User: A lone tryptophan sits among charged loops in this site on a bacterial DUF4258 domain-containing protein. How does my nanobody meet it?

Target: MNMLGEIRRKILRRKYEFSKHAVDQSIVRDISIAEVEEAISGGGEIIEDYPDDKYGPSCLILGFTNAGRPLHLQCSYPSRTLIKIITLYEPDMDIWADFRIRKQDQRGK

Starting nanobody: QVQLVETGGGLVQPGGSLRLSCAASGFSSFSGAYGWARQVPGKGLEWVSYIDDLGNTDYQSSVKGRFTISRDNAKSTVYLQMNSLKPEDTAVYYCARGEGPPALSDALRFFDYWGQGTQVTVSS

A model of the two together, with the target as the first chain:
């Protein structure tokens, strides 16, 4: 099973936790636990990978709620017993093309 | 036309202070993360500080305790208060905007829009 599949399995089995930062962001941005789980169960897509982050390896997942709301979720690698949701937000369309590619990366590549 | 414009640079003696301003315009909102990076003569671009839309901040170790980043959402402006300046702080300072995880070690990767820079020179 690939990394996204392992993350999805753990999140749907409630084997995950929110960082304090992610809790604060969920409140300010009005993102419910149900919306997080919807975004992952609907498929999800790893759009950026951070294997060498100084706070531990993680990735950025794009998913959509049942209502079609795009979410970005930063999740720890599934090697942890509990997946840590490190941050979350609705992607800023000034920065992201099609919710998944940074607009500046498209110009400079 | 999205734009970030830095002001407030200049010549200052060691131990002095400067306040840099970054006015953001043309974006659909002032939301997102903002930060400062600097180009030191003879070296590459280095991250200095950032502030996210919740007000969380972080700093490069060499400036922590001396520099303070802040934002005024009503004025669409980000500030960098620089105290106890040293000759090693001499650089072109760039304001930047991006979105991404606040805890990542390569903060420059998450800055997508950049200003043109303002020169800070710390010299006797």

Reply: Every structure here is computed, so each binding effect is a prediction, not a measurement. With both chains numbered sequentially, CDR3 reaches that tryptophan, W96, and spreads across target Y50, Y89 and R102. CDR1 meets target D94, while CDR2 lies against the helix bearing target V28 and R29.

User: What's the binding outcome of E99T in CDR3?

Reply: A predicted reduction. Binder E99 rests against target Y89 and I95 and hydrogen-bonds to W96, R102 and the D92 backbone. With threonine, no reliable pose emerges, perhaps because it is too short to span this patch.

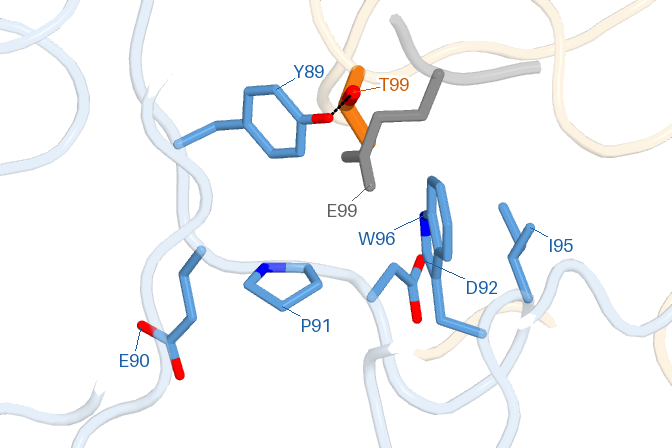
E99T beside target Y89, D92 and W96, with the old side chain gray, the new one orange and target residues blue. Here and below, any dashes link polar atoms that lie close in one sampled model; the text goes by what most predictions agree on, which may be fewer bonds.

User: Does Y113W in CDR3 raise, lower or preserve binding?

Reply: It lowers predicted binding. The tyrosine lies against target D94 and I95 and hydrogen-bonds to the D94 backbone. Bulkier tryptophan lacks its hydroxyl, which may explain why the complex becomes uncertain.

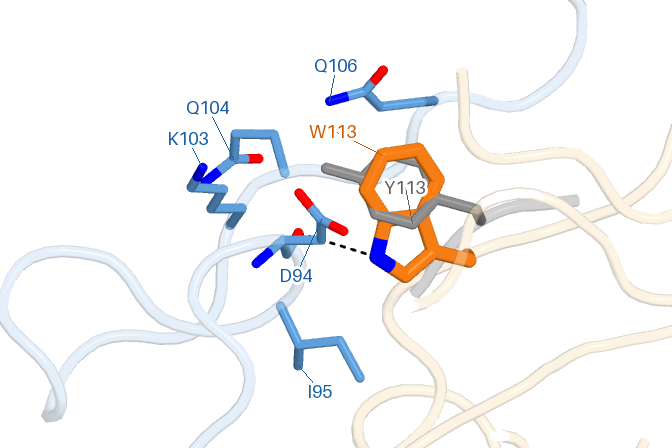
Y113W with target D94, I95 and Q104.

User: What's the verdict on L54N in CDR2?

Reply: Unfavourable, with weaker binding expected. Leucine covers D24, Q25 and V28 on the target helix, whereas the mutant cannot be placed reliably. Polar asparagine probably suits the valine poorly.

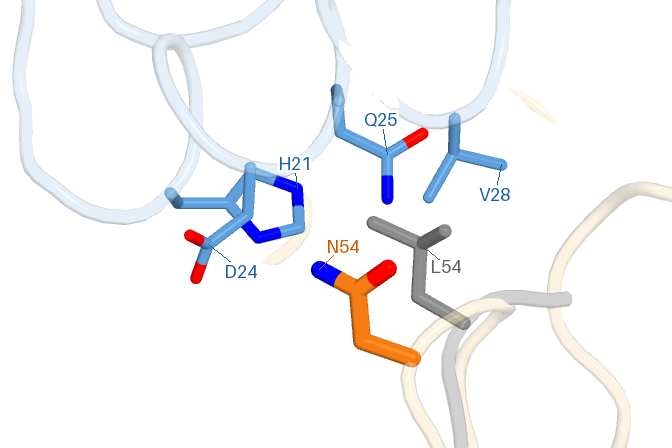
L54N with target D24, Q25 and V28.

User: What comes of E99D?

Reply: A drop in predicted binding. Aspartate keeps the charge but is one carbon shorter, and it yields no dependable pose. Charge alone apparently cannot sustain the contacts around target W96.

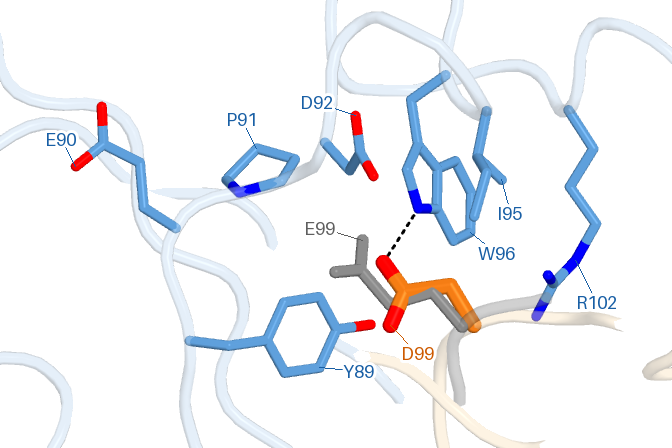
E99D with target Y89, W96 and R102.

User: Does R109K in CDR3 raise, lower or preserve binding?

Reply: It roughly preserves modelled binding. Arginine leans on target Y50, while lysine instead makes a backbone hydrogen bond to target R107. Either long, positive side chain seems acceptable, and the starting design remains the baseline.

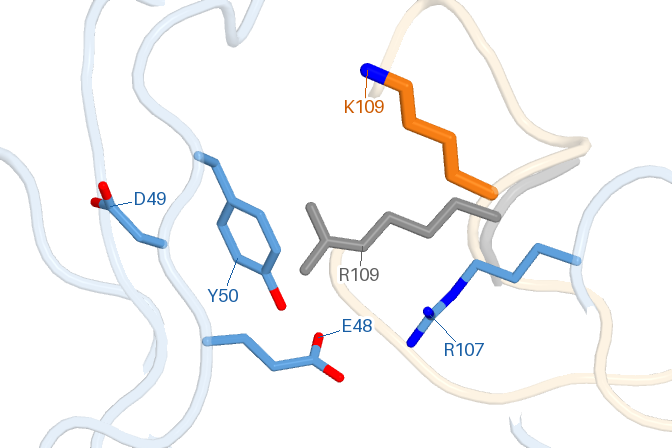
R109K with target Y50 and R107.

User: What's the verdict on F110I in CDR3?

Reply: Favourable: predicted binding improves greatly, and this mutant becomes the baseline. Phenylalanine's contact with target Y50 gives way to a hydrogen bond from the isoleucine backbone to target R102. Binder S31 also gains a hydrogen bond to target D92, and binder P101 meets target T87. The smaller side chain may let the loop settle better.

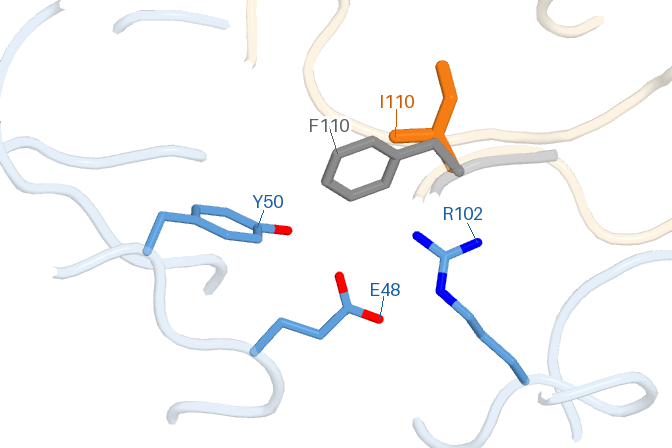
F110I with target E48, Y50 and R102.

User: What's the outcome of L54N on this baseline?

Reply: A large predicted reduction. Without leucine against target D24, Q25 and V28, the pose is again uncertain. The altered CDR3 apparently cannot make up for that packing.

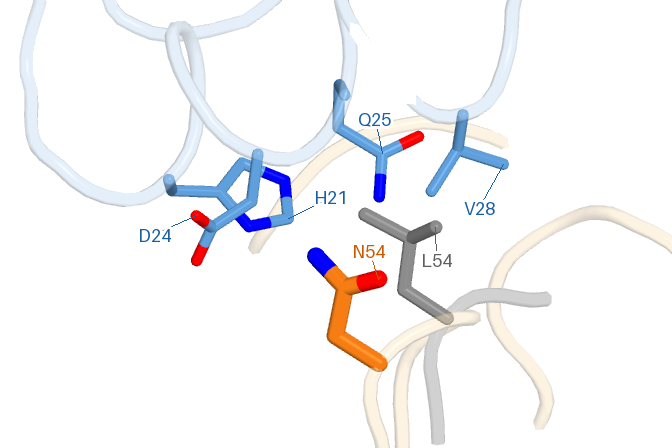
L54N with target H21, D24, Q25 and V28.

User: Which way does R109Y move binding?

Reply: Sharply down, by prediction. Tyrosine removes a positive charge near target R107, but also replaces the arginine lying on target Y50, and no convincing arrangement results. A rigid ring may fit poorly where flexible lysine is tolerated.

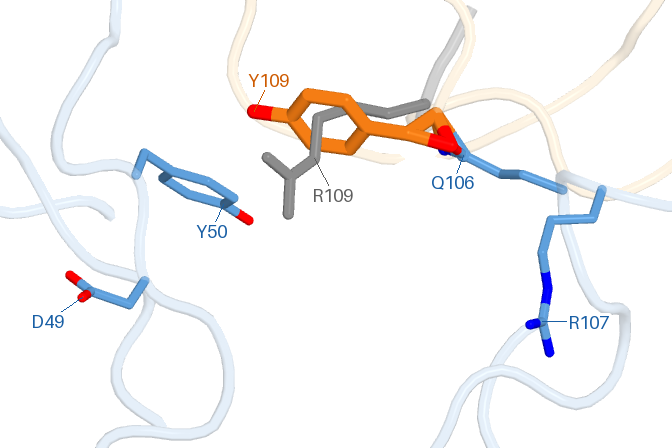
R109Y with target D49, Y50 and R107.

User: What's the verdict on R97S in CDR3?

Reply: Unfavourable, with weaker computed binding. Arginine forms a salt bridge with target D92, while short, neutral serine finds no lasting partner. Binder P101 also loses target T87. This acidic loop seems to favour a long, positive neighbour.

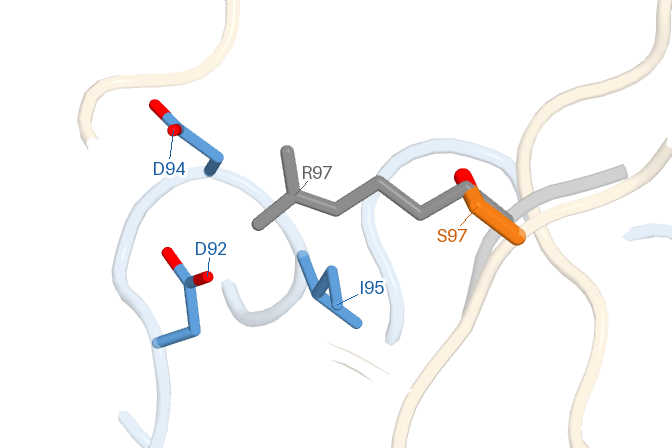
R97S with target D92, D94 and I95.

User: What's the binding outcome of R109P?

Reply: A steep predicted reduction, with no trustworthy pose. Proline removes the long side chain resting on target Y50 and restricts the backbone, either of which could unsettle CDR3.

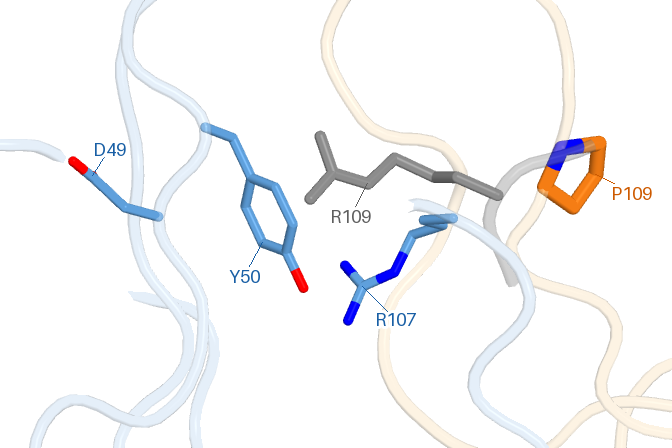
R109P laid onto the earlier design's pose, with target D49, Y50 and R107.

User: Does S29M in CDR1 raise, lower or preserve binding?

Reply: It lowers modelled binding. Serine only grazes target D92 and D94, and methionine makes no consistent contact. Binder F27 loses target D94 and binder P101 loses target T87, suggesting that the added bulk disturbs the fit indirectly.

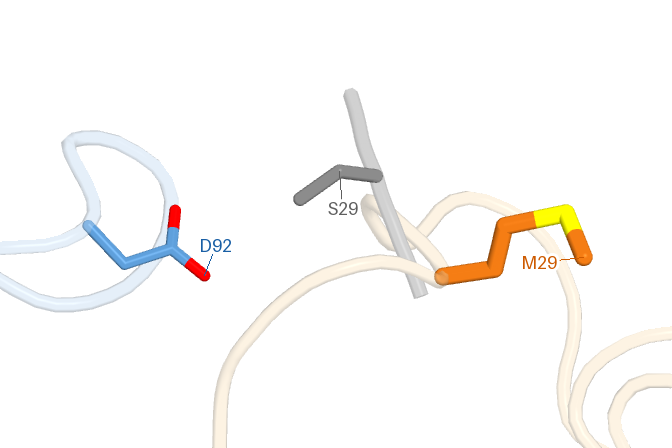
S29M with target D92.

User: What's the verdict on E99Q?

Reply: Favourable: predicted binding improves, making E99Q/F110I the baseline. Glutamine keeps glutamate's packing and hydrogen bonds, adding contact with target P91 and a hydrogen bond to the target E90 backbone. Like threonine, it removes a negative charge beside target D92, but it also retains full reach and offers an amide donor. That combination probably explains the gain.

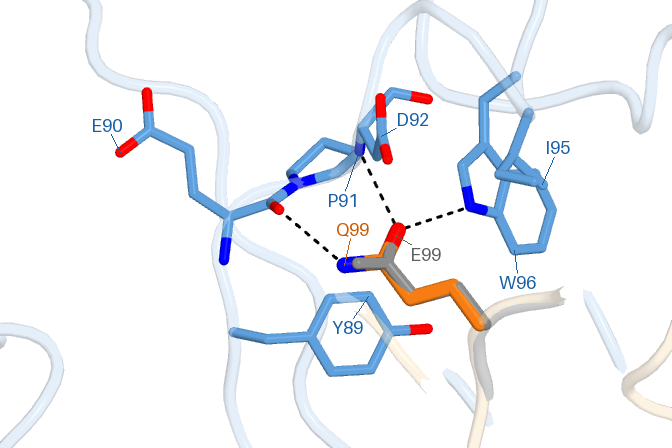
E99Q with target E90, P91, D92 and W96.

User: What comes of A103S in CDR3?

Reply: No meaningful shift is predicted, so alanine stays. Both small side chains sit against target Y55, and the hydroxyl finds no new partner.

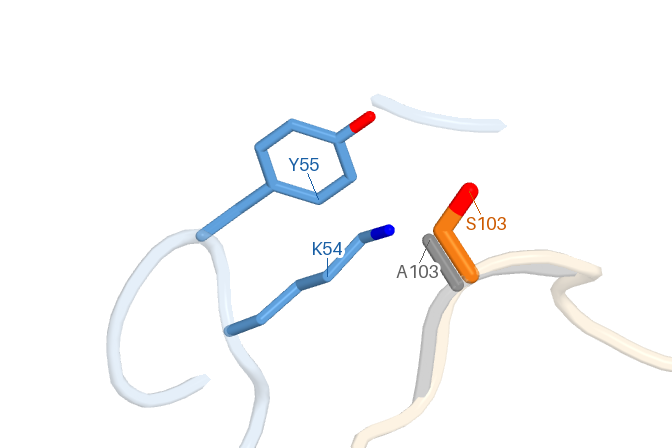
A103S with target K54 and Y55.

User: Does G100I in CDR3 raise, lower or preserve binding?

Reply: It greatly lowers expected binding. Glycine just brushes target Y89 and R102. Isoleucine presses against Y89, but binder Q99 loses its backbone hydrogen bond to target R102, and binder L54 and P101 lose target Q25 and Y50 respectively. Making room for it seems to pry other contacts apart.

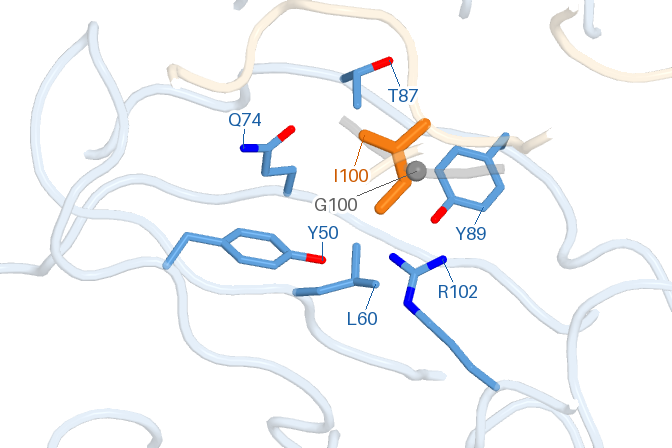
G100I with target Y50, Y89 and R102.

User: What's the verdict on D112M in CDR3?

Reply: Unfavourable, with far weaker predicted binding. Aspartate touches target Q104 and forms a salt bridge with R102, whereas methionine merely rests against R102. Binder L104 trades target Y50 for K54, binder Y113 loses target Q104, and binder W114 gains target R107. A long nonpolar side chain may suit this polar stretch poorly.

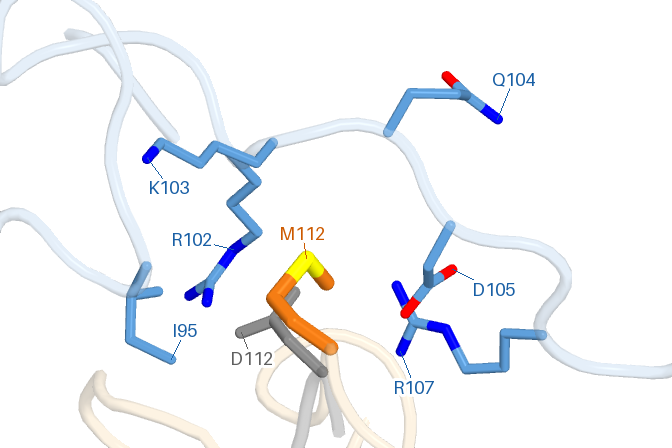
D112M with target R102, Q104 and R107.

User: What's the outcome of R109P with E99Q in place?

Reply: A large computed reduction. Arginine here lies on target Y50 and hydrogen-bonds to the target D49 backbone, and proline holds neither. Binder I110 and D112 gain packing against target R102 and I95 respectively, but I110 loses its backbone hydrogen bond, consistent with a distorted loop.

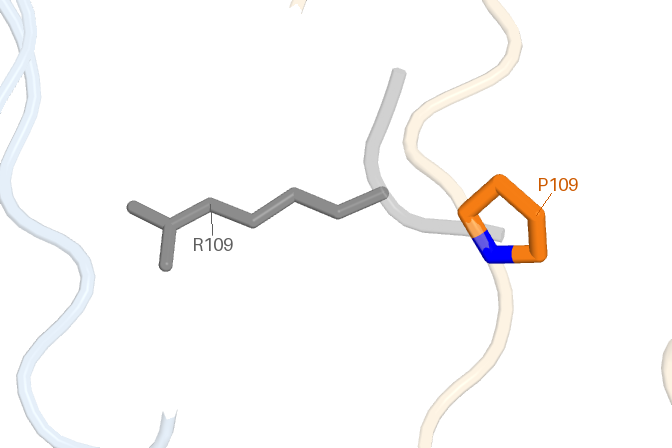
R109P with the old binder laid onto the new pose and no target residue close enough to draw.

User: Which way does D53W in CDR2 move binding?

Reply: Far down, by prediction. Binder D53 forms a salt bridge with target R29. Tryptophan lies against target V28 and R29 instead, and that packing apparently cannot replace the charge pair.

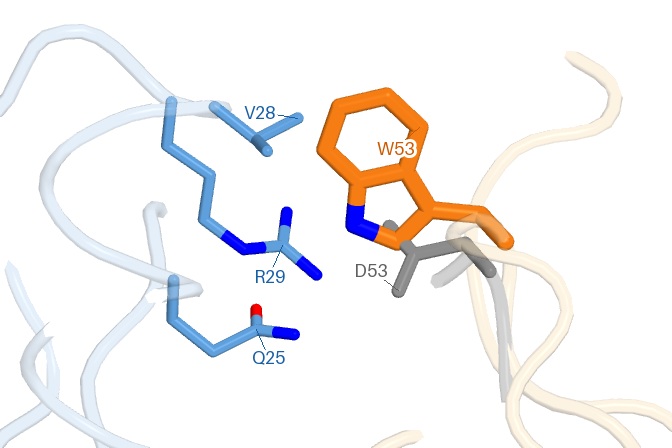
D53W with target Q25, V28 and R29.

User: What's the verdict on D112S?

Reply: Favourable: modelled binding improves, and the edit joins the baseline. Serine gives up the salt bridge to target R102, but touches target I95, hydrogen-bonds to the K103 backbone and pairs backbone to backbone with D105. Binder R109 gains a backbone hydrogen bond to target R102, and binder Y113 moves from target Q104 to D105. Methionine also loses the salt bridge, so serine's small size and polarity probably make the difference.

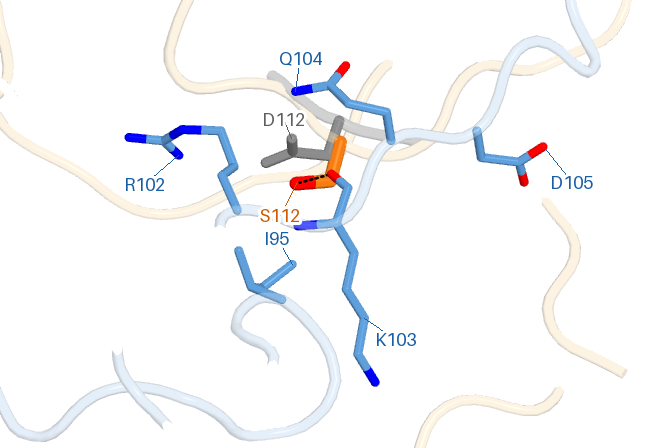
D112S with target I95, R102, K103 and D105.

User: What's the binding outcome of G98M in CDR3?

Reply: A large predicted reduction. Both residues only skim target I95, so the local contact doesn't explain it, but the pose shifts. Binder S31, L54 and Q99 lose their respective contacts with target D92, Q25 and I95. Binder R97 reaches target I95, and binder P101 and L104 reach target H21, apparently without compensating. Glycine may be needed for the loop's shape.

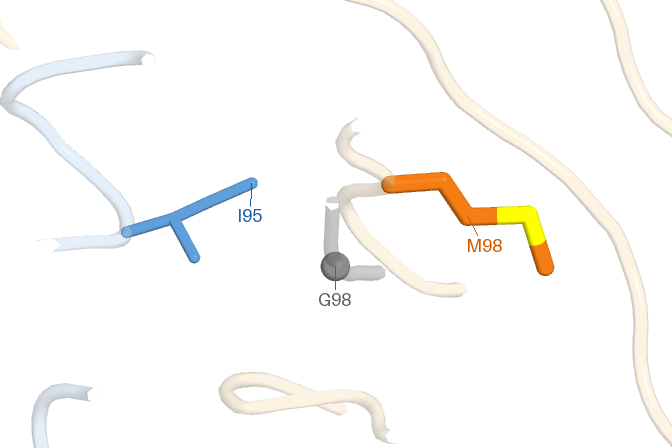
G98M with target I95.

User: Which design comes out best overall?

Reply: E99Q/F110I/D112S, which is predicted to bind far better than the start.

Its sequence: QVQLVETGGGLVQPGGSLRLSCAASGFSSFSGAYGWARQVPGKGLEWVSYIDDLGNTDYQSSVKGRFTISRDNAKSTVYLQMNSLKPEDTAVYYCARGQGPPALSDALRIFSYWGQGTQVTVSS

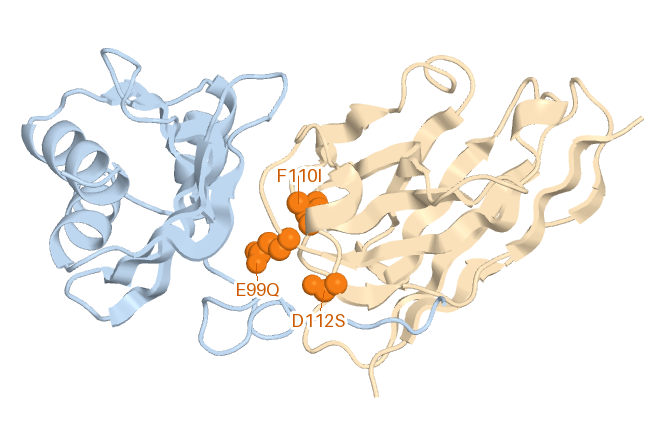
The whole final complex, with the target pale blue, the binder pale orange and the E99Q/F110I/D112S side chains as orange spheres.

User: What does this target want from a binder?

Reply: The predictions favour a CDR3 that hydrogen-bonds closely with the target's backbone. Binder position 99 does best with a long, neutral amide reaching target E90, D92 and W96. Isoleucine at 110 and small, polar serine at 112 appear to help the loop lie along target R102 to D105. Binder position 109 prefers a long, flexible, positive side chain near target Y50, and 113 prefers tyrosine to tryptophan against target D94 and I95.

Around that core, they favour keeping binder R97 paired with target D92, binder D53 paired with target R29, and hydrophobic binder L54 against the target helix. Binder F27, S28 and S31 also hold the target's acidic loop, though no mutant tests them.

They disfavour shortening binder residue 99, putting proline or tyrosine at 109 or methionine at 112, and adding bulk at S29, G98 or G100. Those small residues hardly touch the target, yet enlarging them costs modelled contacts elsewhere.